# Exploring a nanobody against a DUF3574 domain-containing protein

The target is a DUF3574 domain-containing protein from Acetobacteraceae.

Target sequence: MTLARCATLTGLLLAGGCTINAGAPRPAEVVVLPTPCPAGMTERSALTAFFGRNVRQDGREFLRVPEAEWERFRLAHLTPRFPQGSTILDAVGTWQGQALAEPTKVFLVTVPSETAEAALHSLRAAIDTYRRDFQQQSVGILVTKACAAGF

Starting nanobody, numbered sequentially along the chain: QVQLQESGGGLVQAGGSLRLSCAASGSLGKFNVMGWYRQAPGKEREFVATIESDGNAYYADSVKGRFTISRDNAKNTVYLQMNSLKPEDTAVYYCAVFTLSDDDDSKADSYWGQGTQVTVSS

Predicted starting complex, target first:
Amino acid sequence: MTLARCATLTGLLLAGGCTINAGAPRPAEVVVLPTPCPAGMTERSALTAFFGRNVRQDGREFLRVPEAEWERFRLAHLTPRFPQGSTILDAVGTWQGQALAEPTKVFLVTVPSETAEAALHSLRAAIDTYRRDFQQQSVGILVTKACAAGF
Amino acid sequence: QVQLQESGGGLVQAGGSLRLSCAASGSLGKFNVMGWYRQAPGKEREFVATIESDGNAYYADSVKGRFTISRDNAKNTVYLQMNSLKPEDTAVYYCAVFTLSDDDDSKADSYWGQGTQVTVSS
Repeated sequence: MTLARCATLTGLLLAGGCTINAGAPRPAEVVVLPTPCPAGMTERSALTAFFGRNVRQDGREFLRVPEAEWERFRLAHLTPRFPQGSTILDAVGTWQGQALAEPTKVFLVTVPSETAEAALHSLRAAIDTYRRDFQQQSVGILVTKACAAGF
Repeated sequence: QVQLQESGGGLVQAGGSLRLSCAASGSLGKFNVMGWYRQAPGKEREFVATIESDGNAYYADSVKGRFTISRDNAKNTVYLQMNSLKPEDTAVYYCAVFTLSDDDDSKADSYWGQGTQVTVSS
């Protein structure tokens, strides 16, 4: 049974869906919040961190974190904190005012949403180590919610 | 192939201390990380502490100041000294080792012990 929902009123939230009550007569229609995850999926939080691998010195960019140093950091600080699994993408990033694309590792992990705050604190501890050990000014972080399966 | 054997778990009163040990057999390679994890009933396994081969140690916030990780590289053994134990520390404690191949930095492995029960009574 698929329920389509319509949300109206209050001026803060508008949704374009309609609720369809199949198979059950009801005296009043229930207006519900946005549709939950599809069947077979659960809500989880995705943490994404962008580890730049260059340093800037005297107006010039240098690769500070070659592959071997990255793998040692990952094994010492990311894998132990997220033993359930994670994904790493090779990417290039650009900074405002920079001509060269910076080699970047994108770290992605998905955790139960109820543990996301603790997972974020743990990720920040790893990021603090990365920043100190490799003279990085910052590591970008995104936290997003998603419907997930297979985790 | 690495095999892990934990010891030192048991029953202790709140405020007490325990020392866990985990011996690794086999070759770990030049770069490896040894560590401790725990899992309470109905919860996911959580990070407790790790230590690199050069001795750098890292702790979960919940155990900082109470737990100390150390290692003996000659024996390939990692220790967890647990002080000021609380009922919330009750869990099965797992030893883990993470390795990189000396020949290929992209080849990493993880090894897990069978776990040792720690029970902290109030």

All structures and binding outcomes here are computed predictions, not measurements.

## Candidate 1: Y58F

The binder's Tyr58, in CDR2, packs against the target's His77 and forms a hydrogen bond with it. If you tried Y58F, what outcome for binding would you anticipate?

Prediction: Essentially no change.

Phe58 keeps the packing but, lacking a hydroxyl, loses the hydrogen bond. That bond therefore seems to contribute little. The starting design remains the parent sequence, the best so far and the basis for the next candidate.

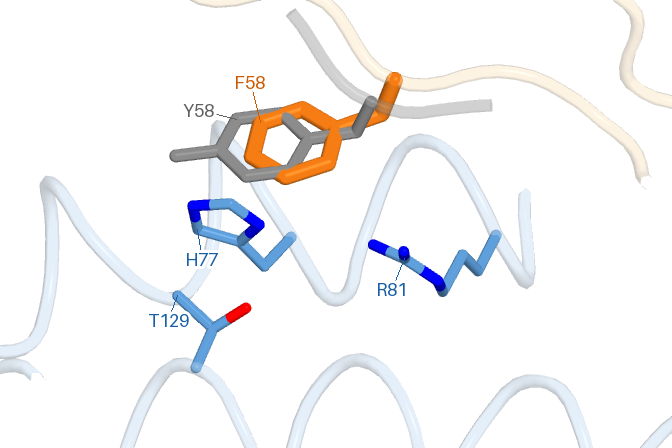
Y58F beside the target's His77, Arg81 and Thr129, with the old side chain gray, the new one orange and target residues blue. Only one of the repeated predictions is pictured each time, with dashes for its possible hydrogen bonds; only those that persist from model to model count as bonds in the text.

## Candidate 2: F31V and F98L

The binder's Phe31, in CDR1, rests on the target's Arg72 and Leu75, while Phe98, in CDR3, covers Leu75, Thr79 and Pro80. Please excuse the basic question, but what do F31V and F98L together do to affinity?

Prediction: They reduce it sharply.

No reliable bound arrangement emerges, and neither change is kept. Replacing two rings with smaller side chains probably removes too much nonpolar contact around the target's Leu75, though either change could be responsible.

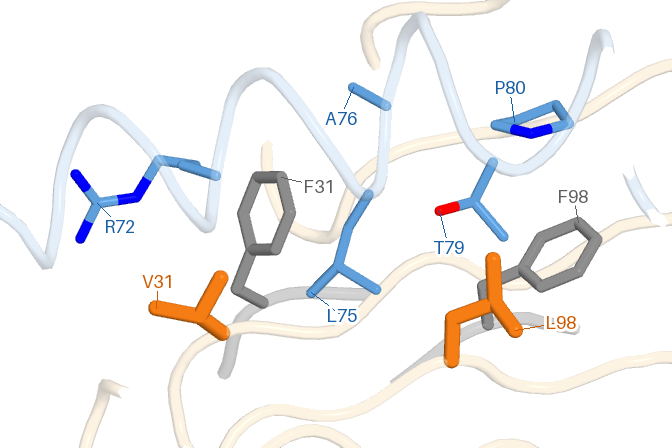
F31V and F98L with the target's Arg72, Leu75, Ala76, Thr79 and Pro80.

## Candidate 3: F98H

The binder's Phe98 lies against the target's Leu75, Thr79 and Pro80. What is the impact of F98H alone on binding strength?

Prediction: Binding strength increases.

His98 packs only against Thr79. Elsewhere, the binder's Ala108 gains contact with Leu75, and its Tyr37 loses a hydrogen bond to the backbone of Pro80. A smaller, more polar ring may suit the hydroxyl-bearing Thr79 and let CDR3 settle differently. F98H joins the parent sequence.

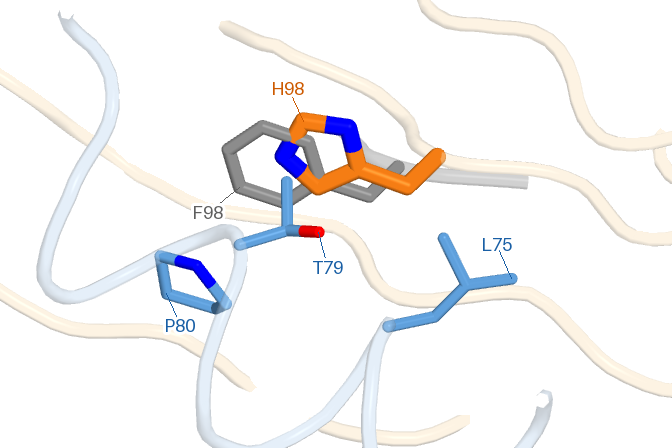
F98H with the target's Leu75, Thr79 and Pro80.

## Candidate 4: T99I and S106T

In the binder's CDR3, Thr99 only grazes the target's Leu75, and Ser106 has no consistent contact with the target. If you tried T99I with S106T, how would you expect binding to respond?

Prediction: An improvement.

Ile99 still just brushes Leu75, and Thr106 lightly touches the target's Glu67 and Glu71. Such faint contacts explain little, so the benefit may come from the shape of the loop. Neither change can be credited separately, and both enter the parent sequence.

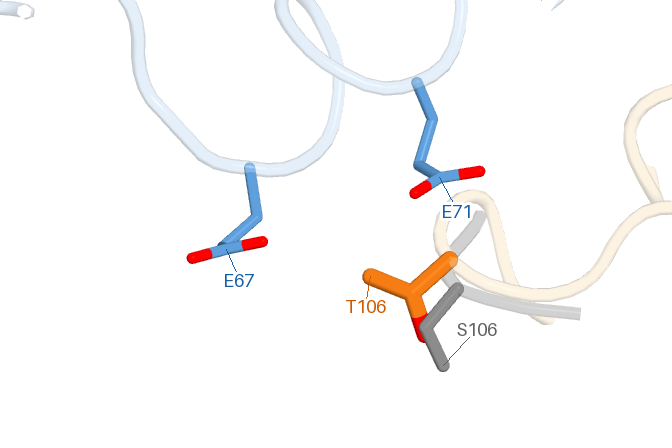
S106T with the target's Glu67 and Glu71.

## Candidate 5: F31D

The ring of the binder's Phe31 sits against the target's Arg72 and Leu75. What does F31D do to affinity?

Prediction: It reduces it greatly.

The complex can no longer be modelled with confidence. Aspartate might in principle pair with Arg72, but it is short and charged, and probably cannot replace a ring lying across leucine and the hydrocarbon portion of arginine. The parent sequence keeps Phe31.

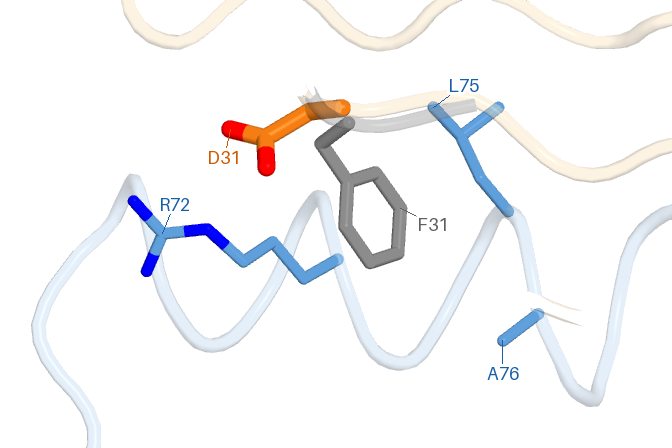
F31D laid onto the earlier design's pose, with the target's Arg72, Leu75 and Ala76.

## Candidate 6: V33L and Y58R

The binder's Val33, in CDR1, touches the target's Ala76, and Tyr58 leans on the neighboring His77. How do V33L and Y58R together affect binding strength?

Prediction: Binding strength decreases steeply.

The nanobody finds no convincing position on the target. Leucine may be too long for the space at Ala76, or arginine may be a poor substitute for a ring against His77. The pair cannot tell these explanations apart, and both changes are dropped.

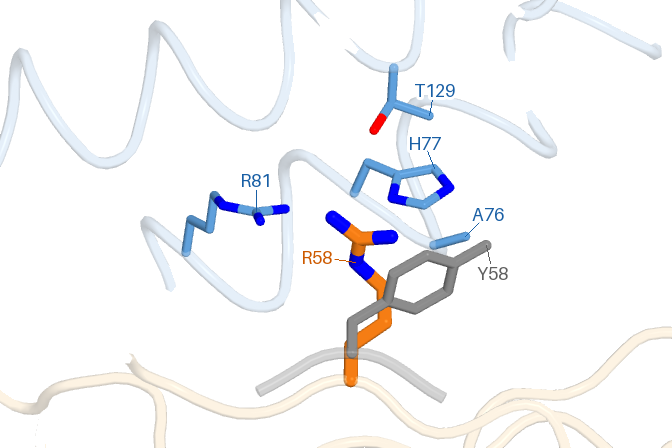
Y58R with the target's Ala76, His77, Arg81 and Thr129.

## Candidate 7: F31Y and V33A

In the binder's CDR1, Phe31 contacts the target's Arg72 and Leu75, and Val33 contacts Ala76. If you tried F31Y with V33A, what would you anticipate for binding?

Prediction: A large decline.

No dependable binding geometry results. Tyrosine keeps the ring but adds a hydroxyl that may be hard to accommodate, while alanine may leave a gap over Ala76. This does not show that tyrosine alone is harmful. The parent sequence stays as it is.

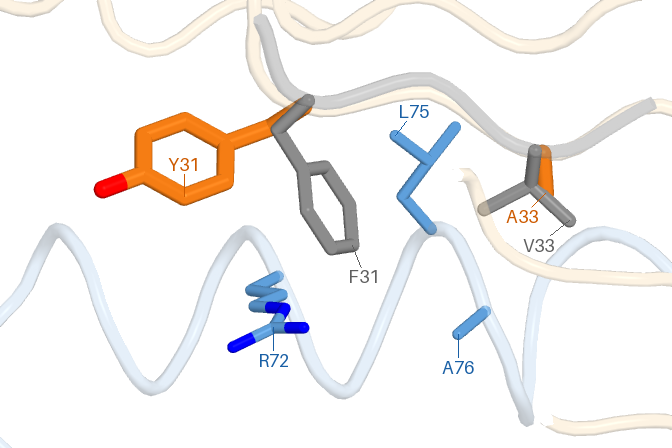
F31Y and V33A with the target's Arg72, Leu75 and Ala76.

## Candidate 8: H98F

The binder's His98 packs against the target's Thr79. What does H98F, restoring the original residue with Ile99 and Thr106 now present, do to affinity?

Prediction: It reduces it.

Phe98 touches both Leu75 and Thr79, and the binder's Tyr37 regains its hydrogen bond to the Pro80 backbone. The binder's Leu100, however, loses Leu75 and gains Arg72. The larger ring may keep the rest of CDR3 from a better fit on Leu75, and the restored contacts apparently do not compensate. His98 stays.

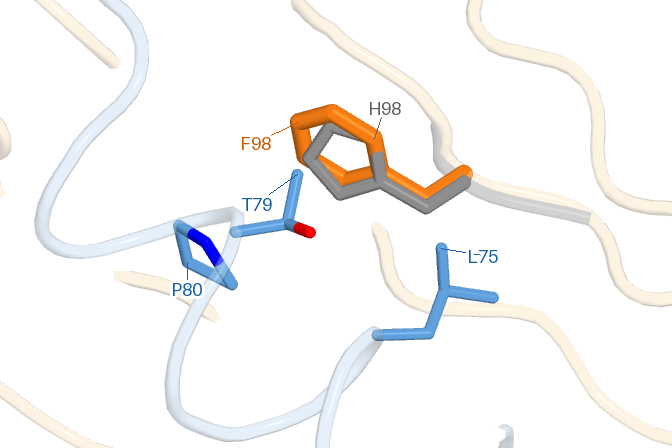
H98F with the target's Leu75, Thr79 and Pro80.

## Candidate 9: F31M

The binder's Phe31 spans the target's Arg72 and Leu75. What is the impact of F31M on binding strength?

Prediction: Binding strength decreases greatly.

The placement of the nanobody becomes uncertain. Methionine is sizable and nonpolar, so hydrophobicity alone seems insufficient here. A flat, rigid ring, which can also interact with arginine's positive charge, probably offers something a flexible chain cannot. The change is discarded.

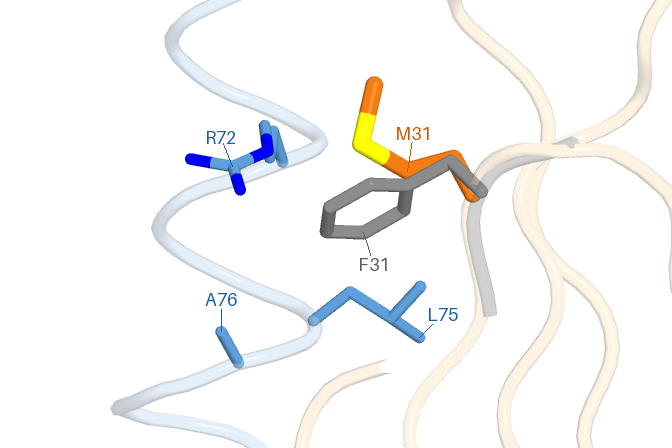
F31M with the target's Arg72, Leu75 and Ala76.

## Candidate 10: D105Y

The binder's Asp105, in CDR3, rests against the target's Ala68. If you tried D105Y, what outcome for binding would you expect?

Prediction: A decline.

Tyr105 also rests against Ala68, so the bulkier side chain finds no new partner. The contacts do not explain the loss, although aspartate's negative charge might be useful near the target's Arg72. The parent sequence retains Asp105.

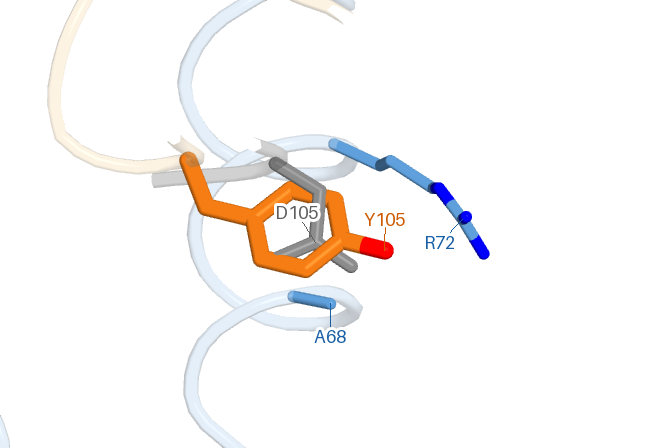
D105Y with the target's Ala68 and Arg72.

## Candidate 11: E52G

The binder's Glu52, in CDR2, packs against the target's Ala76. What does E52G do to affinity?

Prediction: It reduces it sharply.

No trustworthy pose is found. Glycine removes the side chain that covered Ala76 and makes the backbone more flexible, and either effect could unsettle CDR2. Whether glutamate's charge matters remains open. Glu52 is retained.

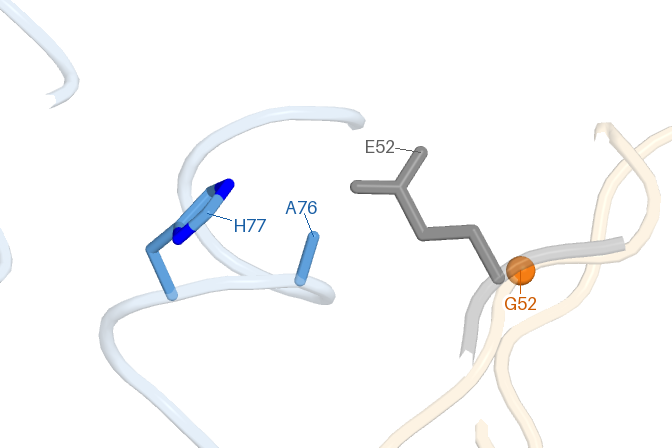
E52G with the target's Ala76 and His77.

## Candidate 12: F31E

The binder's Phe31 presses on the target's Arg72 and Leu75. How does F31E affect binding strength?

Prediction: Binding strength falls a long way.

The bound arrangement is too uncertain to assign contacts. Glutamate reaches farther than aspartate, yet it too is no substitute for the ring. Together with the methionine result, this suggests that the site rewards aromatic packing more than a charge opposite to that of Arg72. Phe31 remains.

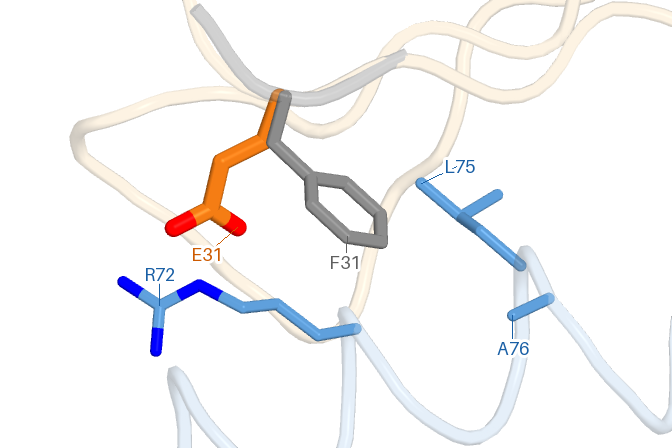
F31E laid onto the earlier design's pose, with the target's Arg72, Leu75 and Ala76.

## Candidate 13: T50V and D105P

The binder's Thr50, in CDR2, touches the target's Pro80, and Asp105 touches Ala68. If you tried T50V with D105P, what would you anticipate for binding?

Prediction: A decline.

Val50 and Pro105 keep those same partners, so the contacts offer no explanation. Valine removes a hydroxyl, while proline removes a charge and constrains the CDR3 backbone. Any of these could contribute, and neither change is carried forward.

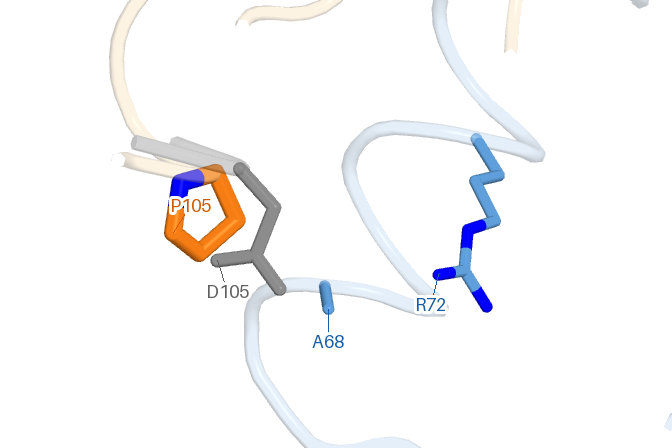
D105P with the target's Ala68 and Arg72.

## Candidate 14: V33D

The binder's Val33 meets the methyl group of the target's Ala76. What does V33D do to affinity?

Prediction: It reduces it greatly.

The modelled complex has no well-defined pose. Aspartate is close to valine in size, but burying its charge against alanine would cost it contact with water and offer no partner in return. That is the likely problem, and the parent sequence keeps Val33.

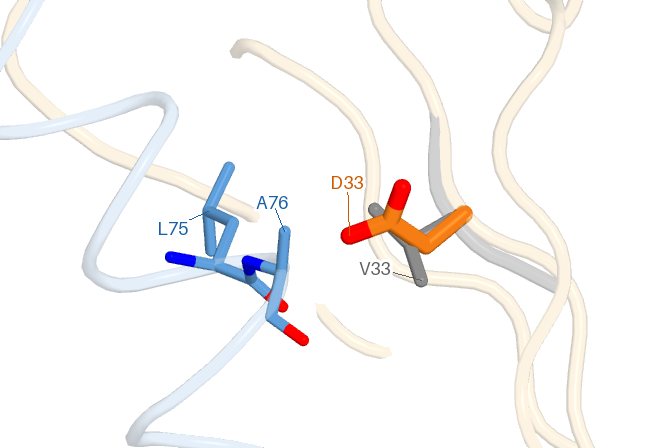
V33D laid onto the earlier design's pose, with the target's Leu75 and Ala76.

## Candidate 15: V33W

The binder's Val33 sits against Ala76, on a helix of the target. What is the impact of V33W on binding strength?

Prediction: Binding strength decreases steeply.

No credible docking arrangement appears, and the change is set aside. Tryptophan is largely nonpolar but probably too bulky for this spot. The results at position 33 point to a close fit in both size and chemistry, although leucine and alanine appear only alongside other changes.

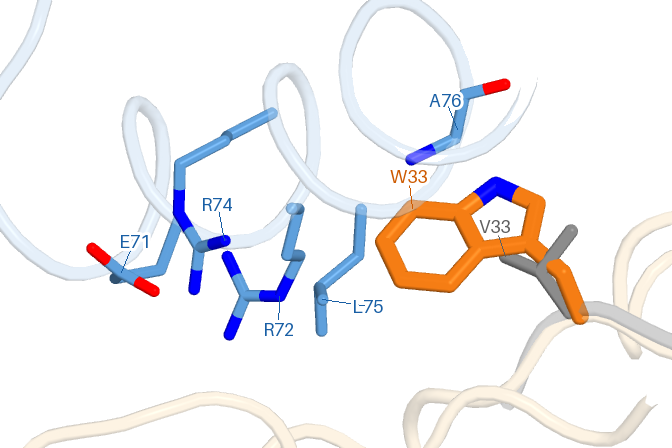
V33W laid onto the earlier design's pose, with the target's Glu71, Arg72, Arg74, Leu75 and Ala76.

## Candidate 16: T50S

The binder's Thr50 lies against the ring of the target's Pro80. If you tried T50S, how would you expect binding to respond?

Prediction: An improvement.

Ser50 still packs against Pro80, and the binder's Leu100 adds a contact with Arg72. That contact also appears with H98F, so it is unlikely to be the whole explanation. Serine keeps the hydroxyl while shedding a methyl group, which may let the surfaces settle together more comfortably. T50S joins the parent sequence.

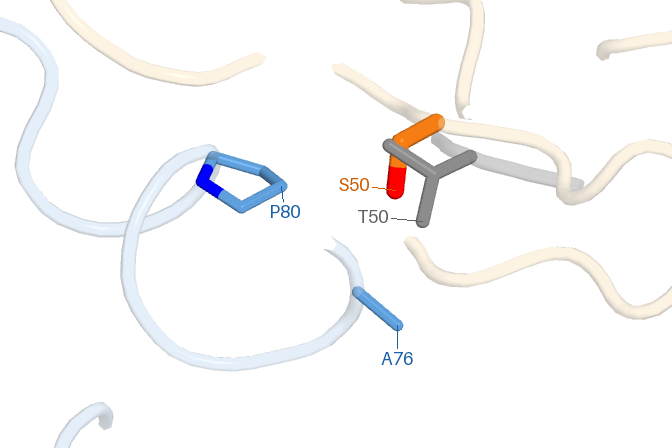
T50S with the target's Ala76 and Pro80.

## Candidate 17: I99L

The binder's Ile99 makes only glancing contact with the target's Leu75. What does I99L do to affinity?

Prediction: It reduces it sharply.

Leu99 makes the same glancing contact, which cannot account for so large an effect. Isoleucine and the original threonine both branch next to the backbone, whereas leucine branches farther out. That early branch may help hold CDR3 in shape. Ile99 stays.

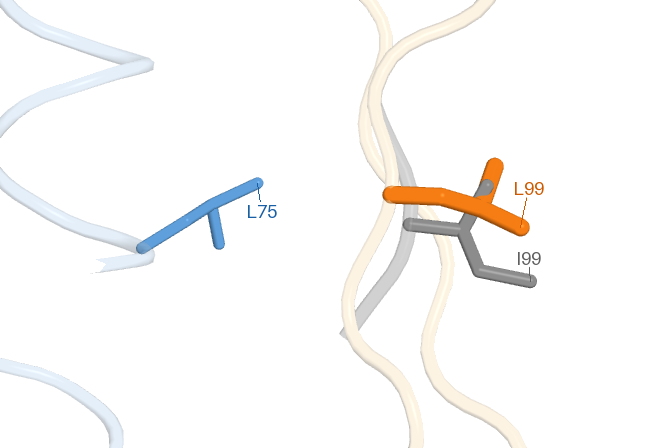
I99L with the target's Leu75.

## What does this target want from a binder?

The best design is candidate 16, carrying T50S, F98H, T99I and S106T. It is predicted to bind far better than the starting nanobody, with moderate confidence in the modelled interface.

Its sequence: QVQLQESGGGLVQAGGSLRLSCAASGSLGKFNVMGWYRQAPGKEREFVASIESDGNAYYADSVKGRFTISRDNAKNTVYLQMNSLKPEDTAVYYCAVHILSDDDDTKADSYWGQGTQVTVSS

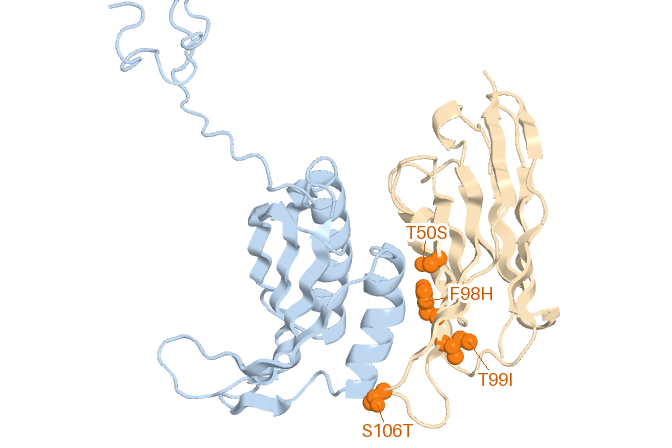
The whole final complex, with the target pale blue, the binder pale orange and side chains that differ from the start as orange spheres.

The predictions favor close packing along the target's helical surface from Glu67 to Arg81. The most sensitive binder contacts are phenylalanine at 31 against Arg72 and Leu75, a compact nonpolar valine at 33 against Ala76, and Glu52, also against Ala76. Position 50 prefers a small serine beside Pro80, and position 58 accepts tyrosine or phenylalanine against His77.

In CDR3, the predictions favor histidine at 98 against Thr79, with Leu100 and Ala108 covering Leu75. They also favor aspartate at 105 beside Ala68, and Ile99 together with Thr106, which reaches Glu67.

The binder's framework completes the modelled interface, though no candidate tests it. Tyr37 and Phe47 pack around the target's Pro80, Glu44 forms a salt bridge with Arg44, the backbone of Arg45 hydrogen-bonds to Gln84, and Asp61 hydrogen-bonds to His121.

The predictions argue against acidic residues or methionine at binder position 31, aspartate or tryptophan at 33, glycine at 52, leucine at 99 and tyrosine at 105. They give no reason to add bulk simply to make more contact, since the gains at 50 and 98 both come from smaller side chains.